User: The target is a predicted bacterial nucleotidyltransferase, possibly one domain of it: MFTETEIQALVNKIVQRIQPEKVIVFGSYAKGTATYKSDLDLFVIKDTYLPPSSRALEVRPLLSQLLLKVDVHVYTPEEVEVYIAEQYSFVYSVMKTGKVWYDKSKAAV

The starting binder is a nanobody: QLQLVESGGGLVQAGGSMRLSCAASRNIGNLAVGWHRQAPGKQRELVAKIYNERTFYADSVKGRFTISRDNTKNTVYLQMNSLKVEDTAVYYCAAFDPRSRDSYWGQGTQVTVSS

Modelled complex:
Amino acid sequence: MFTETEIQALVNKIVQRIQPEKVIVFGSYAKGTATYKSDLDLFVIKDTYLPPSSRALEVRPLLSQLLLKVDVHVYTPEEVEVYIAEQYSFVYSVMKTGKVWYDKSKAAV
Amino acid sequence: QLQLVESGGGLVQAGGSMRLSCAASRNIGNLAVGWHRQAPGKQRELVAKIYNERTFYADSVKGRFTISRDNTKNTVYLQMNSLKVEDTAVYYCAAFDPRSRDSYWGQGTQVTVSS
Repeated sequence: MFTETEIQALVNKIVQRIQPEKVIVFGSYAKGTATYKSDLDLFVIKDTYLPPSSRALEVRPLLSQLLLKVDVHVYTPEEVEVYIAEQYSFVYSVMKTGKVWYDKSKAAV
Repeated sequence: QLQLVESGGGLVQAGGSMRLSCAASRNIGNLAVGWHRQAPGKQRELVAKIYNERTFYADSVKGRFTISRDNTKNTVYLQMNSLKVEDTAVYYCAAFDPRSRDSYWGQGTQVTVSS
């Protein structure tokens, strides 16, 4: 299983690599139901004009060295705005139940 | 398909003003539309965008640049005031459809700020 320290270290590396607006942990790690078989689910909000299939490629080298699987979902702020209003959408569920691990607006130094 | 054509670029003295226009080939009311710029040897950066009447500005241009949209003309504007030499770049209009996740780019217009 990922420890809290390992999750924070990964989030920090992602932030340094792609400079996102927000990183959210969701799924079993956010619910406290993770097991040794659980994937770490990350929802990343980032301004990008890349097609969806290409958005995670920049962070893939950070993920490929890990013993456990990490699923990364990259959405734009505009996509989040569109789908957060749809009560049963994937985005709505992530925003309702996920845990924010990085927020650029609060981390300004 | 969506075509974007930038205009309004050129040479201007530091401290001056310039307005860029981006004409779209169809209605852009449901799109995120914005301006990016690329200086020689640097990566393209987002300068300003507008979506659902909300605006975003890069810190380097905040207070000096204003983005606006006229949906009846399918046109987005970037008003650039108090221009600095550092603002010299090719400026690109871009549009993003958050439902289809398609992106569209213009060909760019050169802005040169002389001291």

Where do they meet?

Reply: The target offers a loop carrying Asp47 and Tyr49, a strand with Val74 and Tyr75, and an acidic helix with Glu78, Glu79 and Glu81. The binder's His36, Ala94, Phe96, Ser103 and Trp105 gather around target Tyr49, while its Lys49, Arg54, Arg99 and Arg101 form salt bridges. Numbering runs sequentially along each chain, not by an antibody scheme. All structures and effects on binding here are computed, not measured.

User: What does the binder swap Phe96Tyr do?

Reply: Phe96, in CDR3, rests against target Tyr49, Thr76, Glu78 and Glu79. With tyrosine, computed binding goes down, so the starting design remains the current lead. The variant cannot be placed reliably, which leaves the cause uncertain, but the added hydroxyl may fit poorly in this enclosed spot.

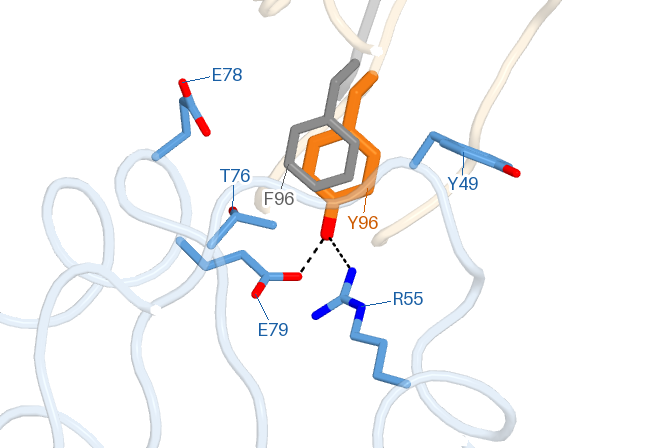
Phe96Tyr, with the old side chain gray, the new one orange, and target Tyr49, Arg55, Thr76, Glu78 and Glu79 blue. Dashes in these pictures mark polar contacts in a single prediction; the text goes by what most predictions agree on, which may be fewer bonds.

User: And Ala32Ser + Ser103Ala?

Reply: Ala32 in CDR1 touches target Glu78, while Ser103 in CDR3 lies against target Tyr49 and hydrogen-bonds to its backbone. The variant scores above the start and becomes the current lead. Ser32 adds a hydrogen bond to Glu78, and Ala103 gives up the backbone bond but stays against Tyr49. Either swap could be responsible.

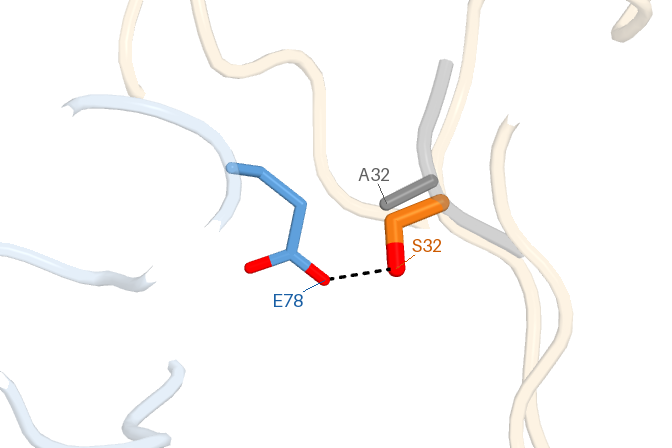
Ala32Ser beside target Glu78.

User: What about Gly34Glu + Arg101Glu?

Reply: Gly34 in CDR1 only grazes target Tyr49. Arg101 in CDR3 touches target Pro52 and pairs with Glu79, though it sits near the target's positive Arg55. This is a large predicted loss, with no dependable pose. Two more negative charges are plausibly repelled by this acidic site, and Glu34 may also crowd Tyr49.

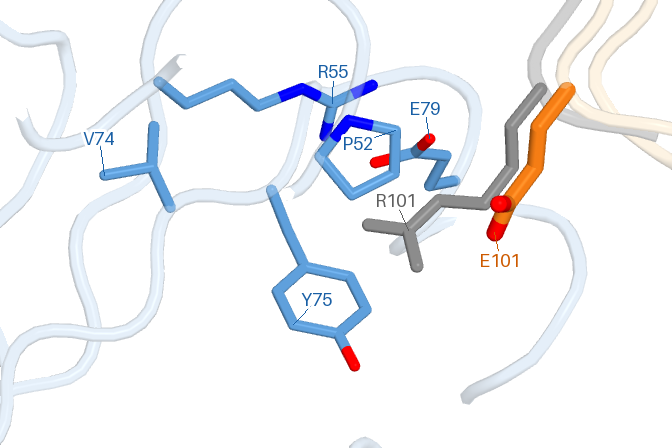
Arg101Glu, laid onto the earlier design's pose, near target Pro52, Arg55 and Glu79.

User: How does Phe96Asn + Arg101Leu fare?

Reply: Phe96 spans the target's Tyr49, Thr76 and acidic helix, and Arg101 holds the salt bridge to target Glu79. The modelled interaction gets much weaker. Asn96 trades broad packing for a hydrogen bond to Glu79, and Leu101 still touches target Pro52 and Glu79 but has no charge to offer. Binder Lys49 gains packing on target Glu78, apparently too little to compensate.

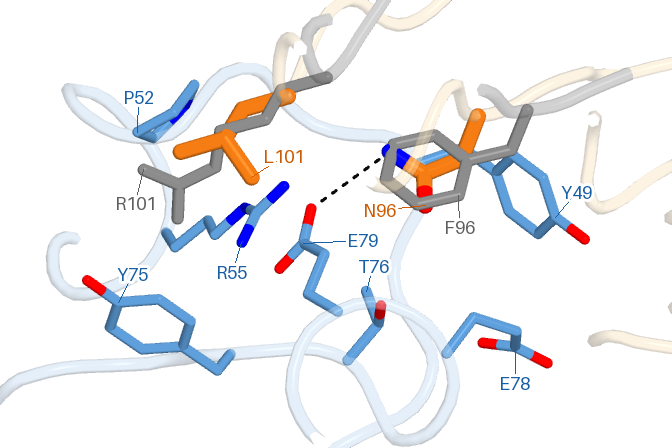
Phe96Asn + Arg101Leu among target Tyr49, Pro52, Thr76 and Glu79.

User: What happens with Tyr51Phe + Ala103Gly?

Reply: Tyr51 in CDR2 lies along target Glu78 and Glu81, and Ala103 touches target Tyr49. Computed binding is about unchanged, and the current lead stays. Phe51 keeps the same contacts, suggesting that the hydroxyl is dispensable. Gly103 nearly loses touch with Tyr49, while binder His36 gains a hydrogen bond to it, so small effects may cancel.

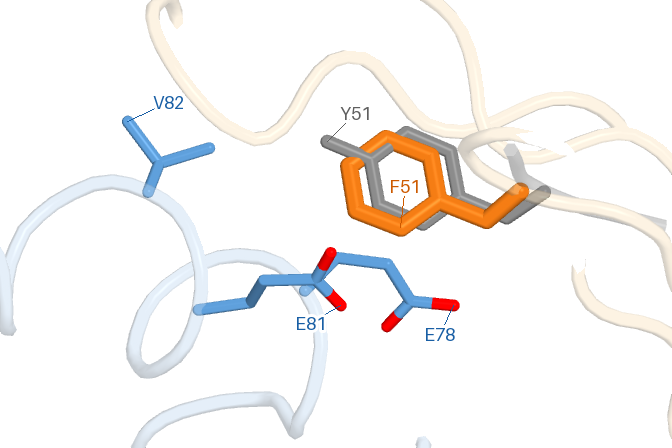
Tyr51Phe beside target Glu78, Glu81 and Val82.

User: And Tyr51Asn alone?

Reply: This removes the ring that lies along target Glu78 and Glu81. The variant is far less likely to bind, by the model. Asn51 still touches Glu78 and hydrogen-bonds to Glu81, but a small polar group seems a poor substitute for a broad aromatic surface.

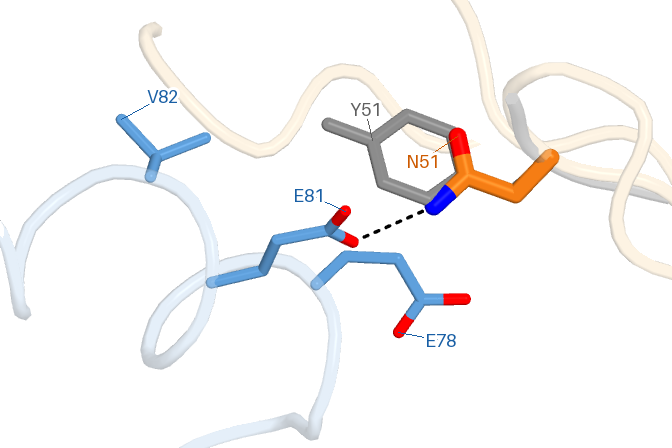
Tyr51Asn with target Glu78, Glu81 and Val82.

User: What does Ser32Val + Phe96Leu do?

Reply: Ser32 hydrogen-bonds to target Glu78, and Phe96 contacts target Tyr49, Thr76, Glu78 and Glu79. The modelled interaction gets stronger, making this the current lead. Val32 touches Glu78 without the hydrogen bond, and Leu96 keeps all the ring's partners except Glu78. The backbone of binder Gly34 now bonds to Tyr49, and binder Arg101 bonds to target Tyr75 and the Val74 backbone. The two aliphatic side chains may let their neighbours settle better, though neither can be credited alone.

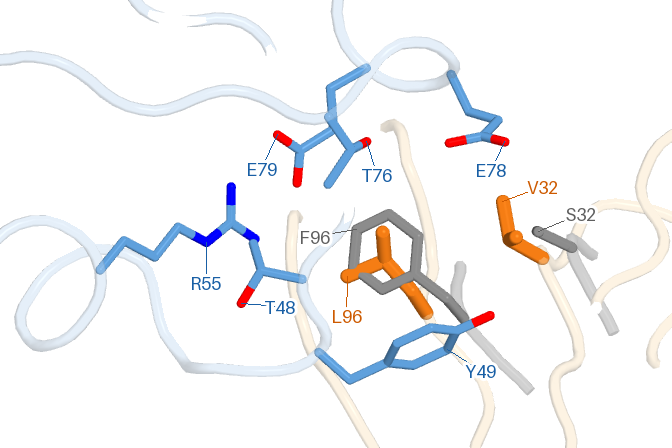
Ser32Val + Phe96Leu among target Tyr49, Thr76, Glu78 and Glu79.

User: How about Gly29Ala + Tyr51Arg?

Reply: Gly29 in CDR1 has no lasting contact with the target, and Tyr51 now rests on target Glu78. The variant scores below the current lead. Ala29 also finds no partner, while Arg51 keeps the Glu78 contact and adds a salt bridge to target Glu81, and binder Lys49 gains packing on target Asp47. These contacts don't explain the drop; losing the ring or glycine's flexibility might.

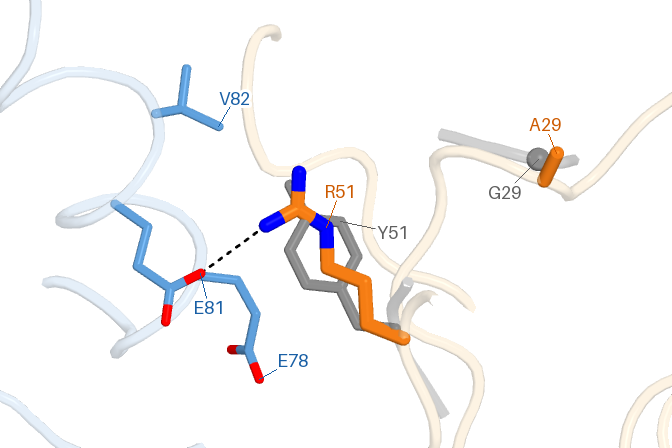
Gly29Ala + Tyr51Arg with target Glu78, Glu81 and Val82.

User: What comes of Ala103Asp?

Reply: Ala103 sets its methyl group against target Tyr49. Computed binding goes down sharply, and no trustworthy pose emerges. A carboxylate is probably costly to strip of water beside that ring, particularly at an already acidic site.

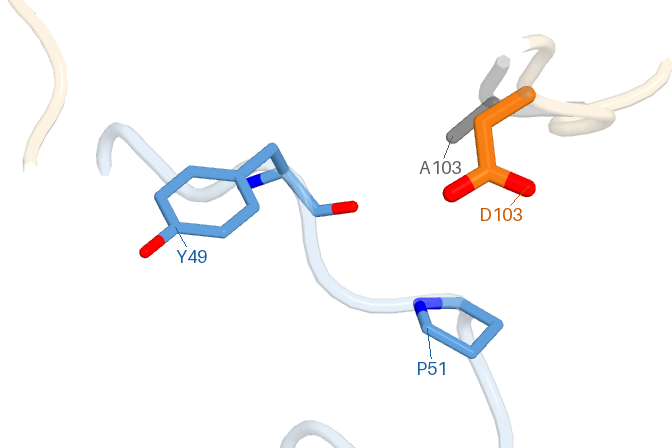
Ala103Asp near target Tyr49 and Pro51.

User: And Tyr51Phe + Leu96Thr?

Reply: Tyr51 touches target Glu78, and Leu96 sits among target Tyr49, Thr76 and Glu79. The pair scores far below the current lead. Phe51 reaches target Glu78, Glu81 and Val82, but Thr96 holds no stable contact. Binder Gly34 loses its bond to Tyr49, Ala94 its packing there, and Arg101 its bond to target Tyr75. Since Phe51 is tolerated in an earlier pair, the shorter, more polar threonine is the likelier cause.

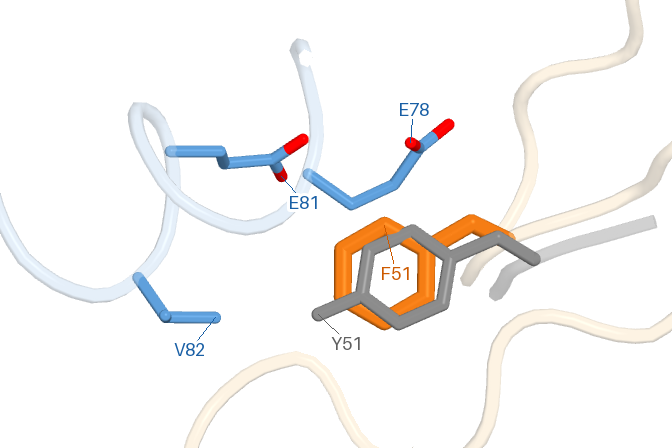
Tyr51Phe against target Glu78, Glu81 and Val82.

User: What does Gly34Ala do?

Reply: Gly34 meets target Tyr49 through a backbone hydrogen bond. The swap is a predicted gain and joins the current lead. Ala34 packs against Tyr49 in place of that bond, and binder Val32 now reaches the same residue. The added methyl probably fills a small gap in the pocket around the ring.

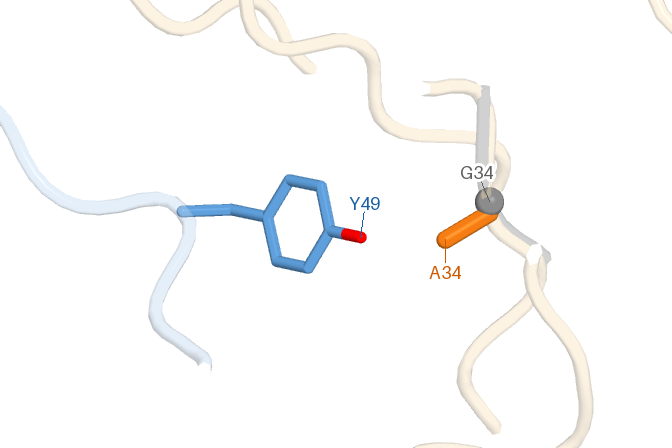
Gly34Ala beside target Tyr49.

User: What about Lys49Arg + Leu96Ala?

Reply: The binder's Lys49, in CDR2, bridges target Asp47 and Glu78, while Leu96 contacts target Tyr49, Thr76 and Glu79. The modelled interaction gets far weaker. Arg49 keeps both salt bridges, but Ala96 falls out of contact. Binder Val32 and Ala34 come away from Tyr49, and Arg101 loses its bond to target Tyr75. This resembles the threonine variant, suggesting that bulk at 96 supports the whole pocket, although Arg49 may contribute.

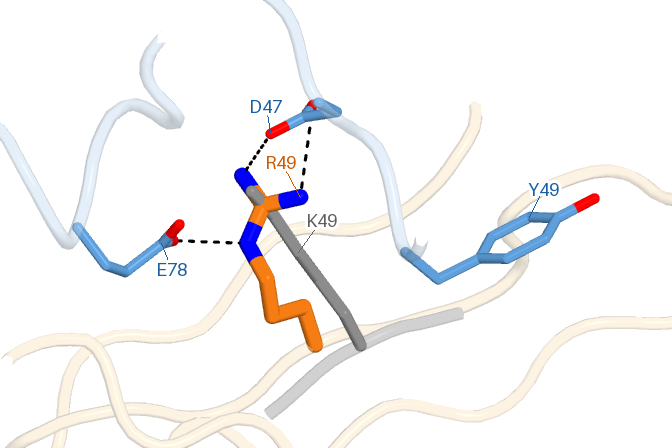
Lys49Arg with target Asp47, Tyr49 and Glu78.

User: How does Ala94Gly fare?

Reply: Ala94, at the base of CDR3, also touches target Tyr49. With glycine, the design is less likely to bind, by the model. Gly94 hardly reaches the tyrosine, so the missing methyl probably leaves a gap, and the backbone may loosen too.

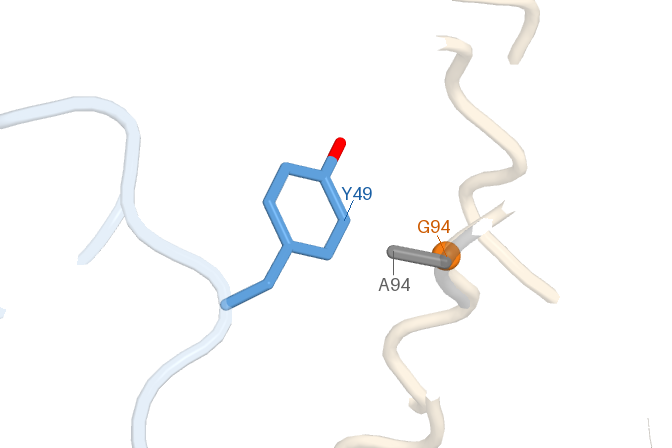
Ala94Gly next to target Tyr49.

User: And Lys49Arg + Pro98Val?

Reply: Binder Lys49 pairs with target Asp47 and Glu78, and Pro98 in CDR3 sits on target Glu78, Glu79 and Val82. The result is a large predicted loss. Arg49 keeps only the Asp47 bridge, while Val98 retains proline's partners. The lost bridge or the loss of proline's rigidity could be responsible, and neither swap is tried alone.

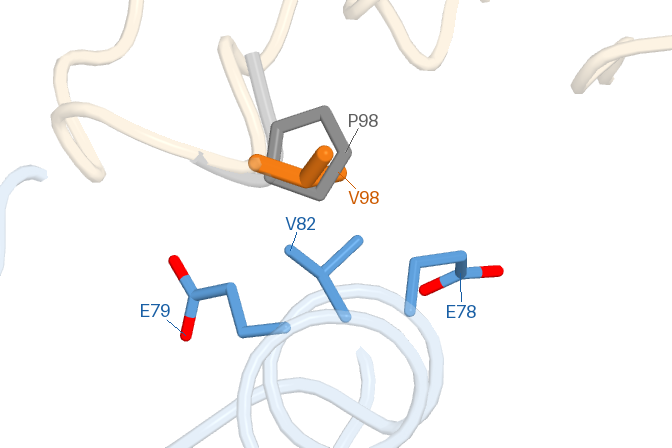
Pro98Val against target Glu78, Glu79 and Val82.

User: What happens with Val32Lys + Ala34Leu?

Reply: Both old residues touch target Tyr49, and Val32 also meets target Glu78. Computed binding goes down steeply. Lys32 forms salt bridges with target Asp47 and Glu78 and bonds to the Thr48 backbone, Leu34 touches Tyr49, and binder Ala103 reaches target Pro51. However, binder Ala94 loses Tyr49, and Leu96 loses target Thr76 and Glu79. The larger side chains seem to wedge the pocket open, outweighing the new polar contacts.

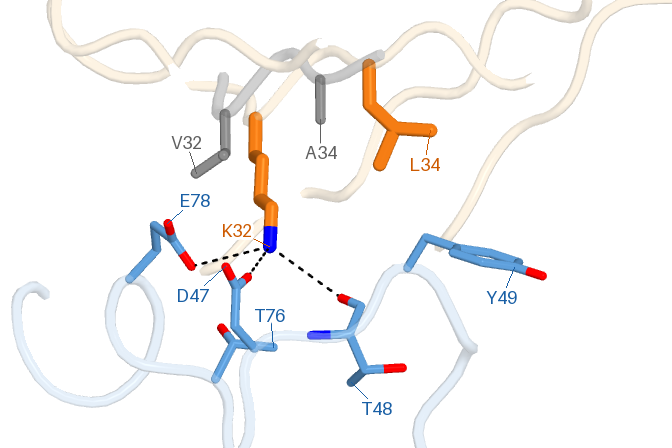
Val32Lys + Ala34Leu among target Asp47, Thr48, Tyr49 and Glu78.

User: What about Val32Pro + Ala103Ser?

Reply: Val32 contacts target Tyr49 and Glu78, and Ala103 also lies against Tyr49. This variant scores far below the current lead. Pro32 keeps only Glu78, and Ser103 exchanges packing for a bond to the Tyr49 backbone, although binder Lys49 now touches that tyrosine. Serine at 103 is present in the starting design, so backbone distortion by proline is a reasonable suspect, but both swaps may matter.

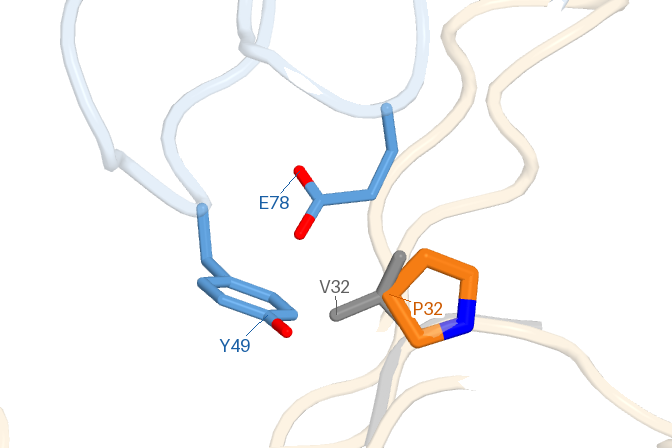
Val32Pro near target Tyr49 and Glu78.

User: And Phe56Asn?

Reply: Phe56 in CDR2 makes no consistent contact with the target. The modelled interaction stays about the same, and the current lead is kept. Asn56 is equally unengaged, which fits a position outside the interface.

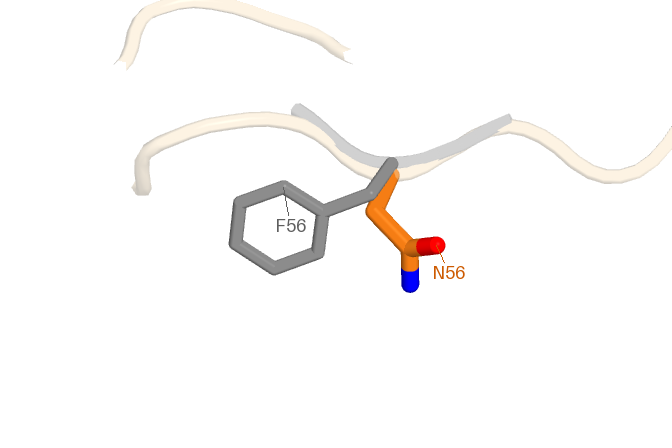
Phe56Asn, with no target residue close enough to draw.

User: Which design comes out best, and what does this target want?

Reply: The best carries Ala32Val + Gly34Ala + Phe96Leu + Ser103Ala relative to the start. It is far more likely to bind than the starting design, by the model, and its interface is predicted with confidence.

Its sequence is: QLQLVESGGGLVQAGGSMRLSCAASRNIGNLVVAWHRQAPGKQRELVAKIYNERTFYADSVKGRFTISRDNTKNTVYLQMNSLKVEDTAVYYCAALDPRSRDAYWGQGTQVTVSS

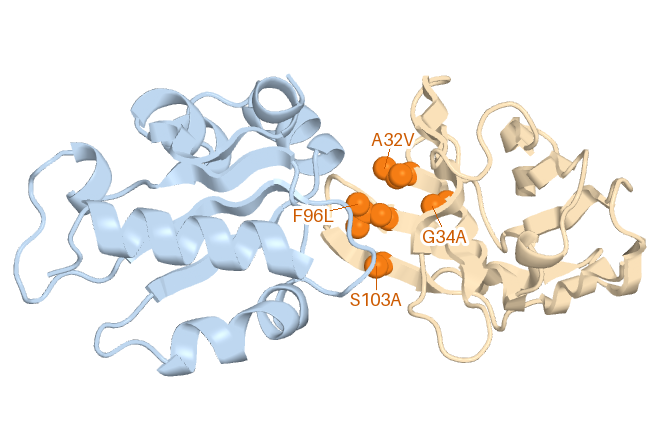
The final complex, with the target pale blue, the binder pale orange and side chains that differ from the start as orange spheres.

The predictions favor a snug, mostly nonpolar pocket around target Tyr49. The binder builds it from valine at 32, alanines at 34, 94 and 103, leucine at 96, and framework His36 and Trp105. Single swaps favor alanine over glycine at 34 and 94, whereas the choices at 32, 96 and 103 rest mainly on pairs.

Around the pocket, the favored design sets an aromatic ring at 51 and proline at 98 against the helix. Its positive side chains meet the target's acids: Lys49 with Asp47 and Glu78, Arg54 with Glu81, Arg99 with Glu86, and Arg101 with Glu79.

The predictions argue against adding acidic residues to this interface, placing small or polar residues at 96, and removing the ring at 51. Paired swaps also warn against crowding 32 and 34 or putting proline at 32. Where packing is lost, a new hydrogen bond or salt bridge often fails to rescue computed binding.